The target was a JAB domain-containing protein from Sphingobium.

Target sequence: MVSPKWSGLGWPESGEHGQIWRMACLDHSWRKSTHEDATTLYFDGDFMPIGSRRFAGKEDGVSPDWSLVMGDMLVFGARFLILQHNHPSGDPSPSMSDIVVTRSLCAMLRPLRLKLIDHVIWAGDRHYSFRANGLM

Starting nanobody (VHH) binder, numbered sequentially along the chain: QVQLQESGGGLVQPGGSLRLSCAASGSISSFDSLGWYRQPPGKQREWVATILDTGLKLYADSVKGRFAISRDNAKNTVYLQMNDLKPEDTAVYYCNARRGRAESWGQGTQVTVSS

All structures and binding outcomes described here were computational predictions, not measurements.

The model suggested that T54D, in the binder's CDR2, left affinity far lower than that of the starting sequence. T54 had hydrogen-bonded to target S52 and rested against both S52 and R53. With aspartate, the nanobody could not be placed reliably. The site may depend on threonine's compact pairing of a hydroxyl and a methyl group, and the parent sequence was kept.

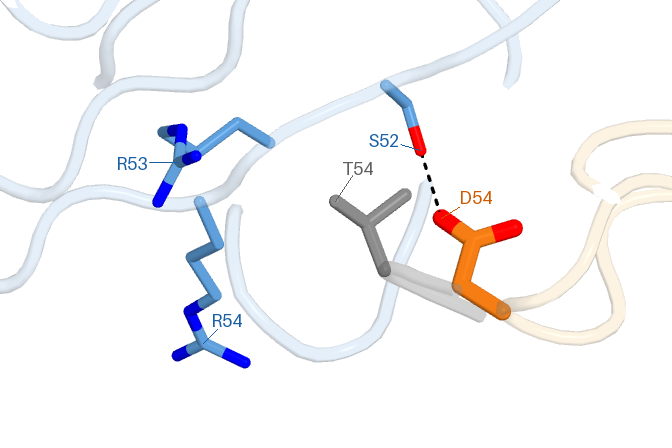
The T54D substitution beside target S52, R53 and R54, with the old side chain in gray, the new one in orange and target residues in blue. Dashes in these pictures mark polar contacts in a single prediction; the discussion ignores those that don't recur across predictions.

In terms of predicted binding, the CDR3 variant R101F was severely impaired. The parent's arginine had hydrogen-bonded to the backbone of target L74 and lain against G77, whereas the variant yielded no trustworthy complex. A phenyl ring cannot donate a hydrogen bond, which may have mattered beside an exposed backbone. R101 was retained.

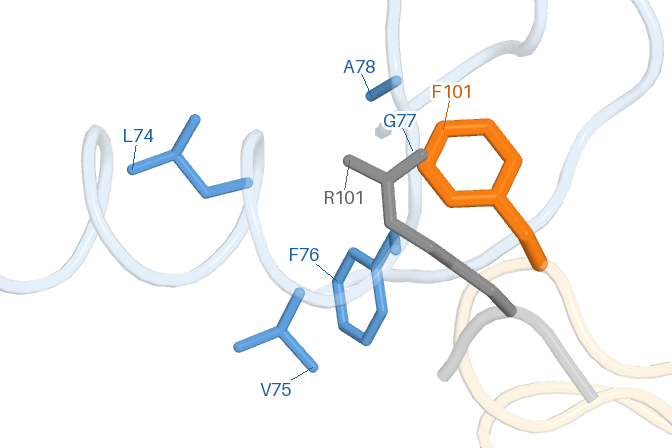
R101F overlaid on the parent's pose, with target L74, V75, F76, G77 and A78.

With K57I installed in CDR2, the nanobody was predicted to be a superior binder. K57 had made no persistent contact with the target, and isoleucine only grazed target C25. Elsewhere, the salt bridge between binder D61 and target R22 disappeared. These contacts did not explain the gain. The K57I variant became the parent sequence.

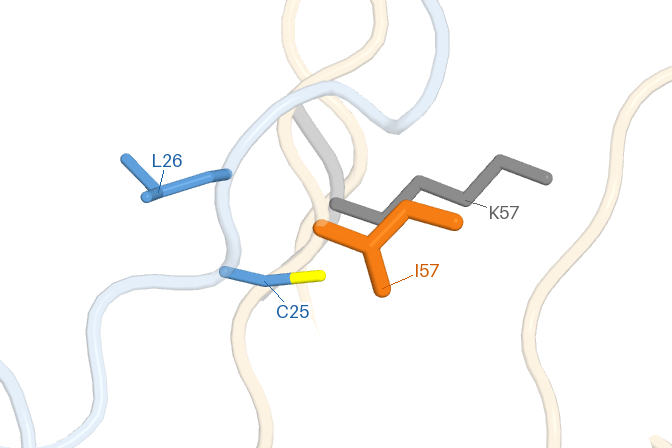
Close-up of K57I with target C25 and L26.

For T54E, the computed result was a regression from the new parent sequence. Glutamate still lay against target S52, but it lost threonine's hydrogen bond to that residue and the contact with R53. A negative charge near a target arginine might seem attractive, yet no salt bridge appeared. The longer side chain probably fitted the site less closely, and the substitution was dropped.

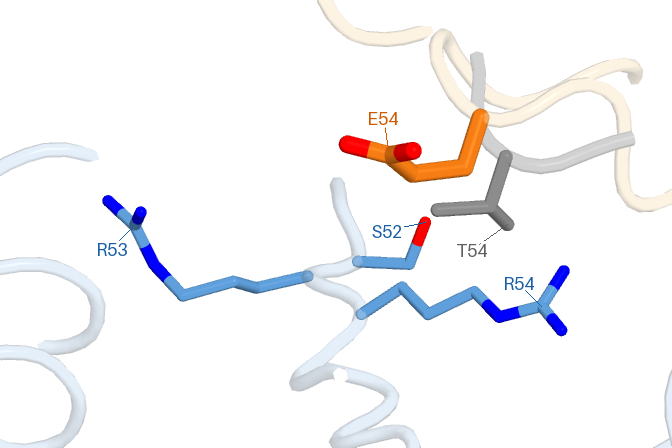
Close-up of T54E with target S52, R53 and R54.

The model indicated that T54N left affinity far below that of the parent sequence. In place of the threonine's hydrogen bond and packing around target S52 and R53, it gave no dependable arrangement of the two chains. Because asparagine is neutral, negative charge alone could not account for the losses at this position. Threonine's shape and hydroxyl placement were the likelier requirement, and T54 stayed.

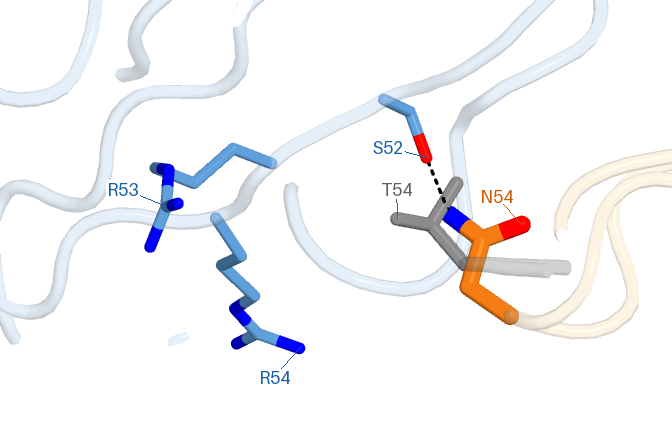
Close-up of T54N with target S52, R53 and R54.

Predicted binding was improved in the CDR2 variant L52F. Leucine had contacted target G51 and S52, and phenylalanine additionally reached L41, P49 and I50. Binder W47 and L58 gained contacts with target M23, while binder S33 and T50 lost theirs with target I50 and P49, respectively. The broad ring probably covered this largely nonpolar patch more completely, helped by the absence of a side chain at G51. L52F was carried forward alongside K57I.

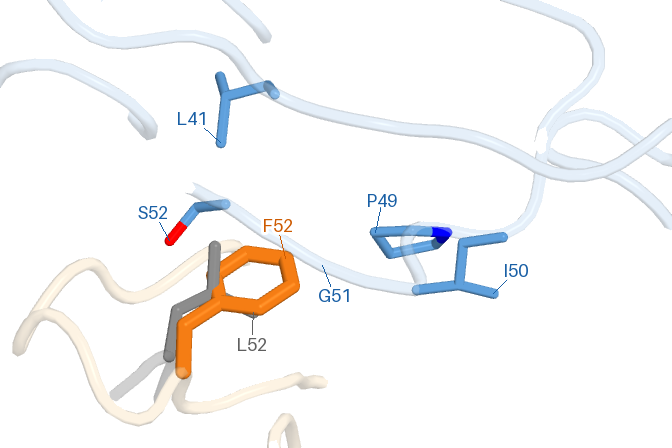
Close-up of L52F with target L41, P49, I50, G51 and S52.

Carrying F52A, the nanobody was expected to be a far inferior binder. The phenylalanine had spanned target L41 and the stretch from P49 to S52, and with alanine the model settled on no credible binding mode. A methyl group presumably left most of that surface uncovered. The parent sequence kept F52.

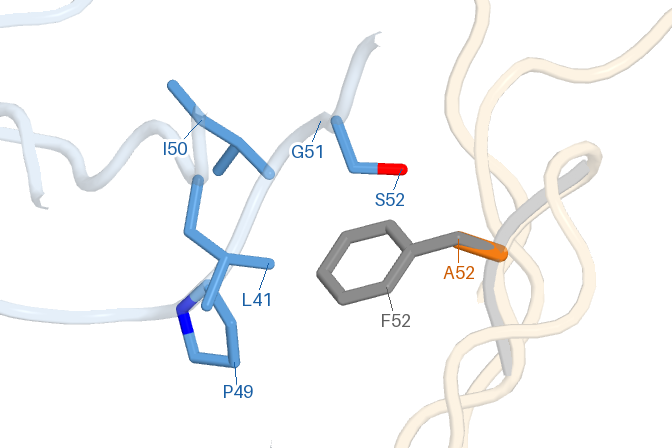
F52A overlaid on the parent's pose, with target L41, P49, I50, G51 and S52.

The L56I substitution, also in CDR2, registered as a predicted improvement on the parent sequence. Leucine had contacted target L41, and isoleucine kept that contact while adding T39. Framework residue Y37 of the binder also came to rest against target M48. Since the two side chains are isomers, the gain probably reflected shape, with branching nearer the backbone suiting this strand surface. L56I joined K57I and L52F in the parent sequence.

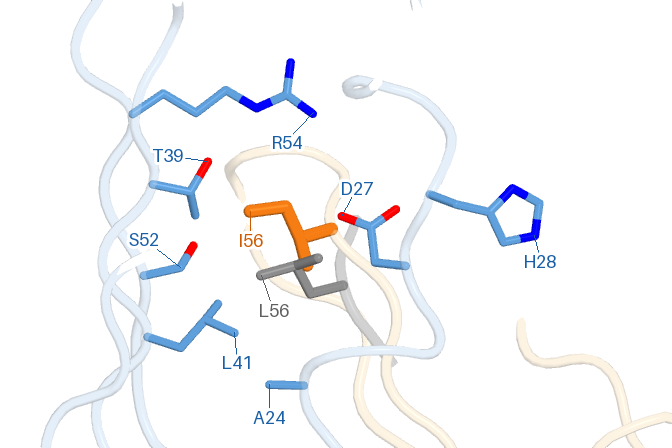
Close-up of L56I with target A24, D27, H28, T39, L41, S52 and R54.

According to the model, S33M in CDR1 lowered affinity sharply. Serine had only brushed target I50, whereas methionine pressed against both P49 and I50. However, the nanobody shifted on the target, and binder F52 lost its contact with I50, as did binder R101 with target G77. The larger side chain appeared to crowd a patch that F52 already occupied, and it was not adopted.

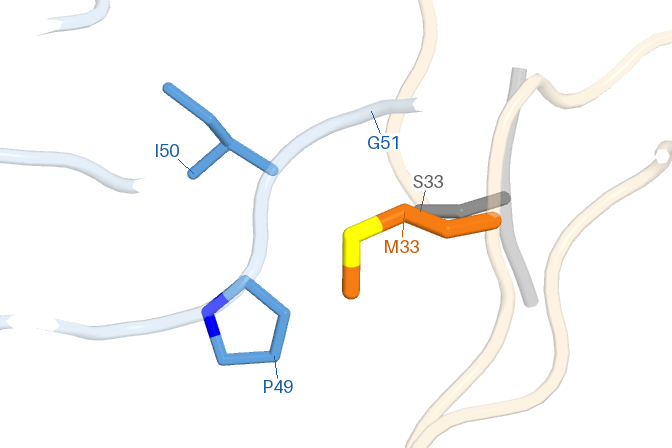
Close-up of S33M with target P49, I50 and G51.

As for predicted binding, the I57L variant was essentially unchanged. In the current parent, I57 made only a glancing contact with target D27, and leucine was similarly marginal against M23 and D27. At the rim of the interface, the branching of the side chain seemed to matter little. I57 remained in place.

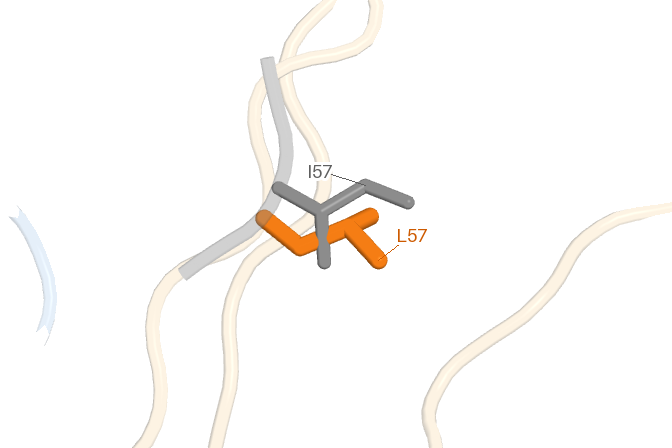
Close-up of I57L, with no target residue near enough to be drawn.

With L58M in CDR2, the nanobody was modelled as a roughly equivalent binder. Leucine had lain against target P49, and methionine preserved this contact while extending to M23 and F43. Either side chain apparently supplied enough nonpolar bulk, and the wider reach brought no evident benefit. The parent sequence was left as it was.

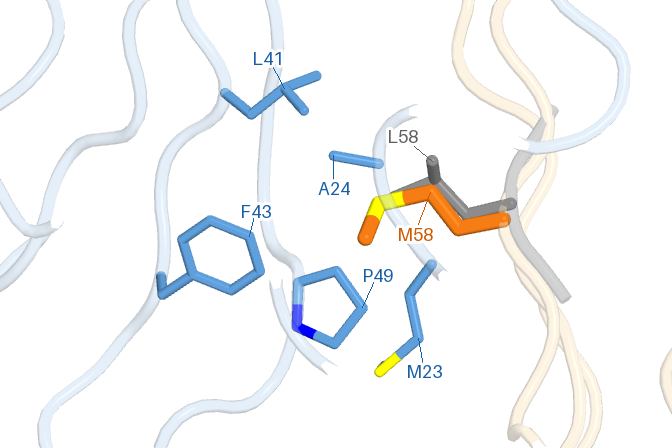
Close-up of L58M with target M23, A24, L41, F43 and P49.

For L58S, the prediction was a large regression from the parent sequence. Serine gave up leucine's contact with target P49 and merely skimmed C25 and L41. Taken with the tolerance of methionine, this suggested that the position needed a sizeable hydrophobic side chain to cover the proline ring. L58 was retained.

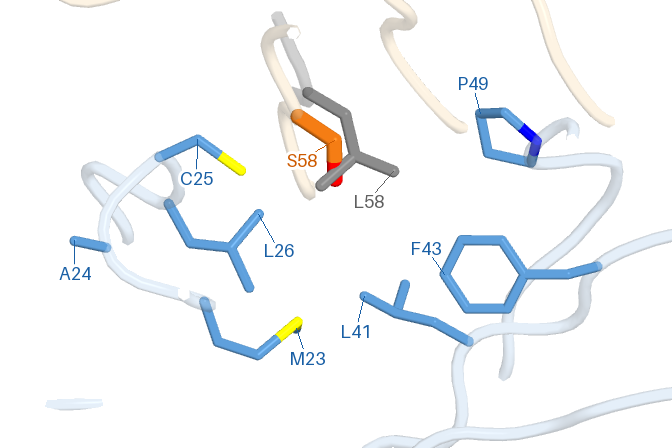
Close-up of L58S with target M23, A24, C25, L26, L41, F43 and P49.

The model suggested that the reversion F52L left affinity lower than before. Phenylalanine had covered target P49, I50, G51 and S52, of which leucine held only G51 and S52. Binder S33 regained its contact with I50, apparently without making up the difference. The result agreed with the earlier L52F comparison, now with I56 present, and F52 was kept.

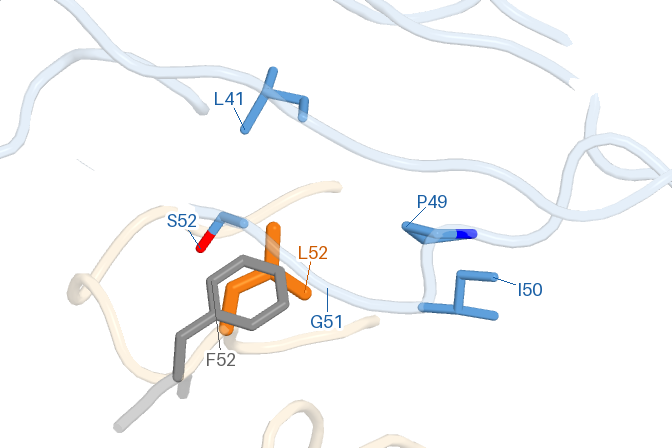
Close-up of F52L with target L41, P49, I50, G51 and S52.

Computed binding was impaired in the R101S variant. Arginine's hydrogen bond to the backbone of target L74 and its contact with G77 gave way to a hydrogen bond between the main chains of binder S101 and target V75. Binder W47 also gained a contact with target W6. Neither serine nor phenylalanine had replaced arginine adequately, suggesting that this site favored a long hydrogen-bond donor. The parent kept R101.

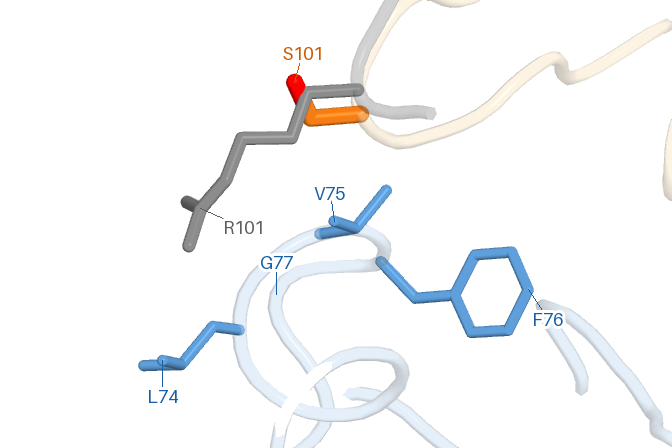
Close-up of R101S with target L74, V75, F76 and G77.

With I57R installed, the nanobody was expected to bind about as well as the parent sequence. Isoleucine had grazed target D27, and arginine lightly touched A24 and D27 without forming a salt bridge. As a positively charged residue was tolerated, the earlier gain from K57I could not simply be attributed to removing a charge or adding hydrophobicity. I57 was retained.

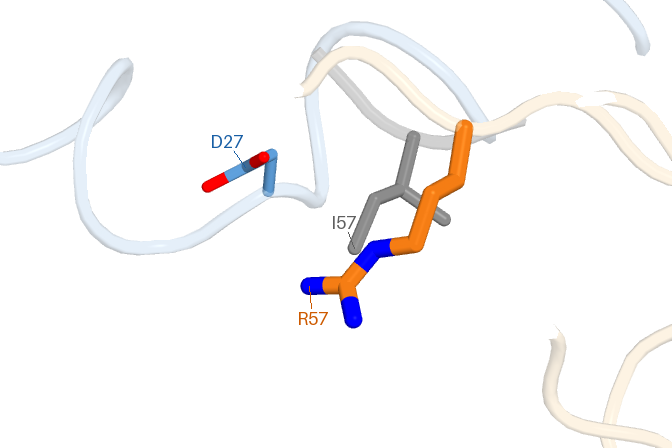
Close-up of I57R with target D27.

The F52H substitution amounted to a steep predicted decline from the parent sequence. Phenylalanine had lain across target P49 to S52, but with histidine the position of the nanobody became uncertain. Imidazole is aromatic, though smaller and much more polar than a phenyl ring. As even leucine had fared less poorly, hydrophobic surface seemed more important here than aromaticity alone, and F52 stayed.

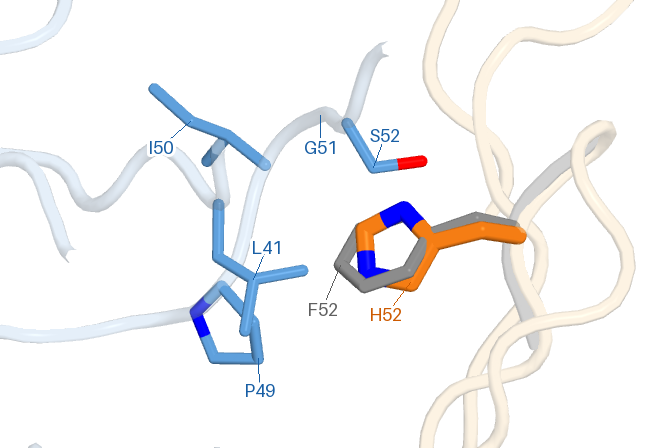
F52H overlaid on the parent's pose, with target L41, P49, I50, G51 and S52.

The model indicated that R98S in CDR3 reduced affinity greatly. Arginine had rested against target I50 and hydrogen-bonded to the backbone of F76. Serine made no lasting contact, and the nanobody moved on the target. Arginine's length and terminal donors probably allowed it to link these two parts of the site, which serine was too short to do. The substitution was discarded.

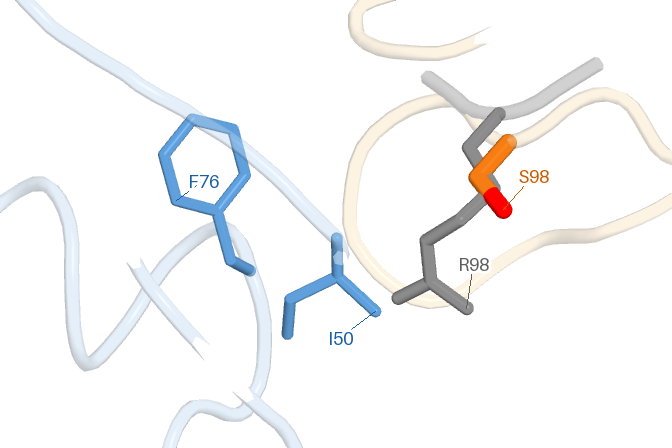
Close-up of R98S with target I50 and F76.

The best design overall carried L52F, L56I and K57I, all in CDR2. It was predicted to bind far better than the starting nanobody, and its interface was modelled with confidence.

Final sequence: QVQLQESGGGLVQPGGSLRLSCAASGSISSFDSLGWYRQPPGKQREWVATIFDTGIILYADSVKGRFAISRDNAKNTVYLQMNDLKPEDTAVYYCNARRGRAESWGQGTQVTVSS

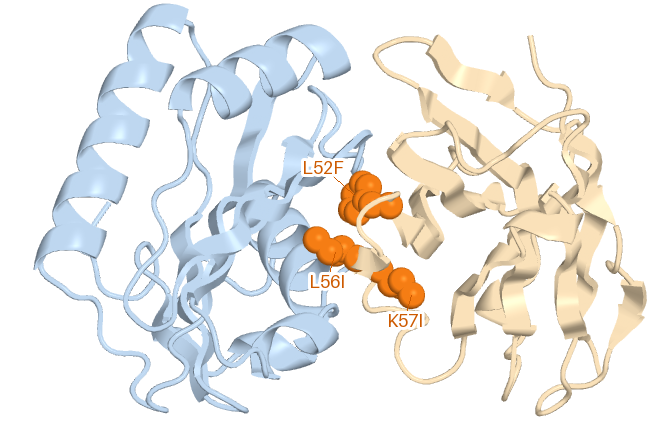
The final complex, with the target in pale blue, the binder in pale orange and the side chains that differ from the start as orange spheres.

For this target, the predictions favored close hydrophobic coverage of the M48 to S52 segment and the neighboring strand surface. Binder position 52 did best with a large nonpolar ring, F, across target P49 to S52. Position 56 preferred I to L against target T39 and L41, and position 58 needed hydrophobic bulk, L or M, over target P49. Binder Y37 on target M48, W47 on target M23, M48 and P49, and D32 on target F76 completed the packing, although these positions were not varied.

The predictions also favored keeping the binder's hydrogen-bonding residues: the compact T54 at target S52, and the long R98 and R101 at the backbone of target F76 and L74, respectively. Binder position 57 was more permissive, with I, L and R performing alike, although I outperformed the original K. The changes to avoid, by these predictions, were D, E or N at position 54, a smaller or more polar residue at 52, serine at 58, 98 or 101, and phenylalanine at 101. Added bulk at position 33 was also disfavored, as methionine there made new contacts of its own but disturbed those of F52 and R101.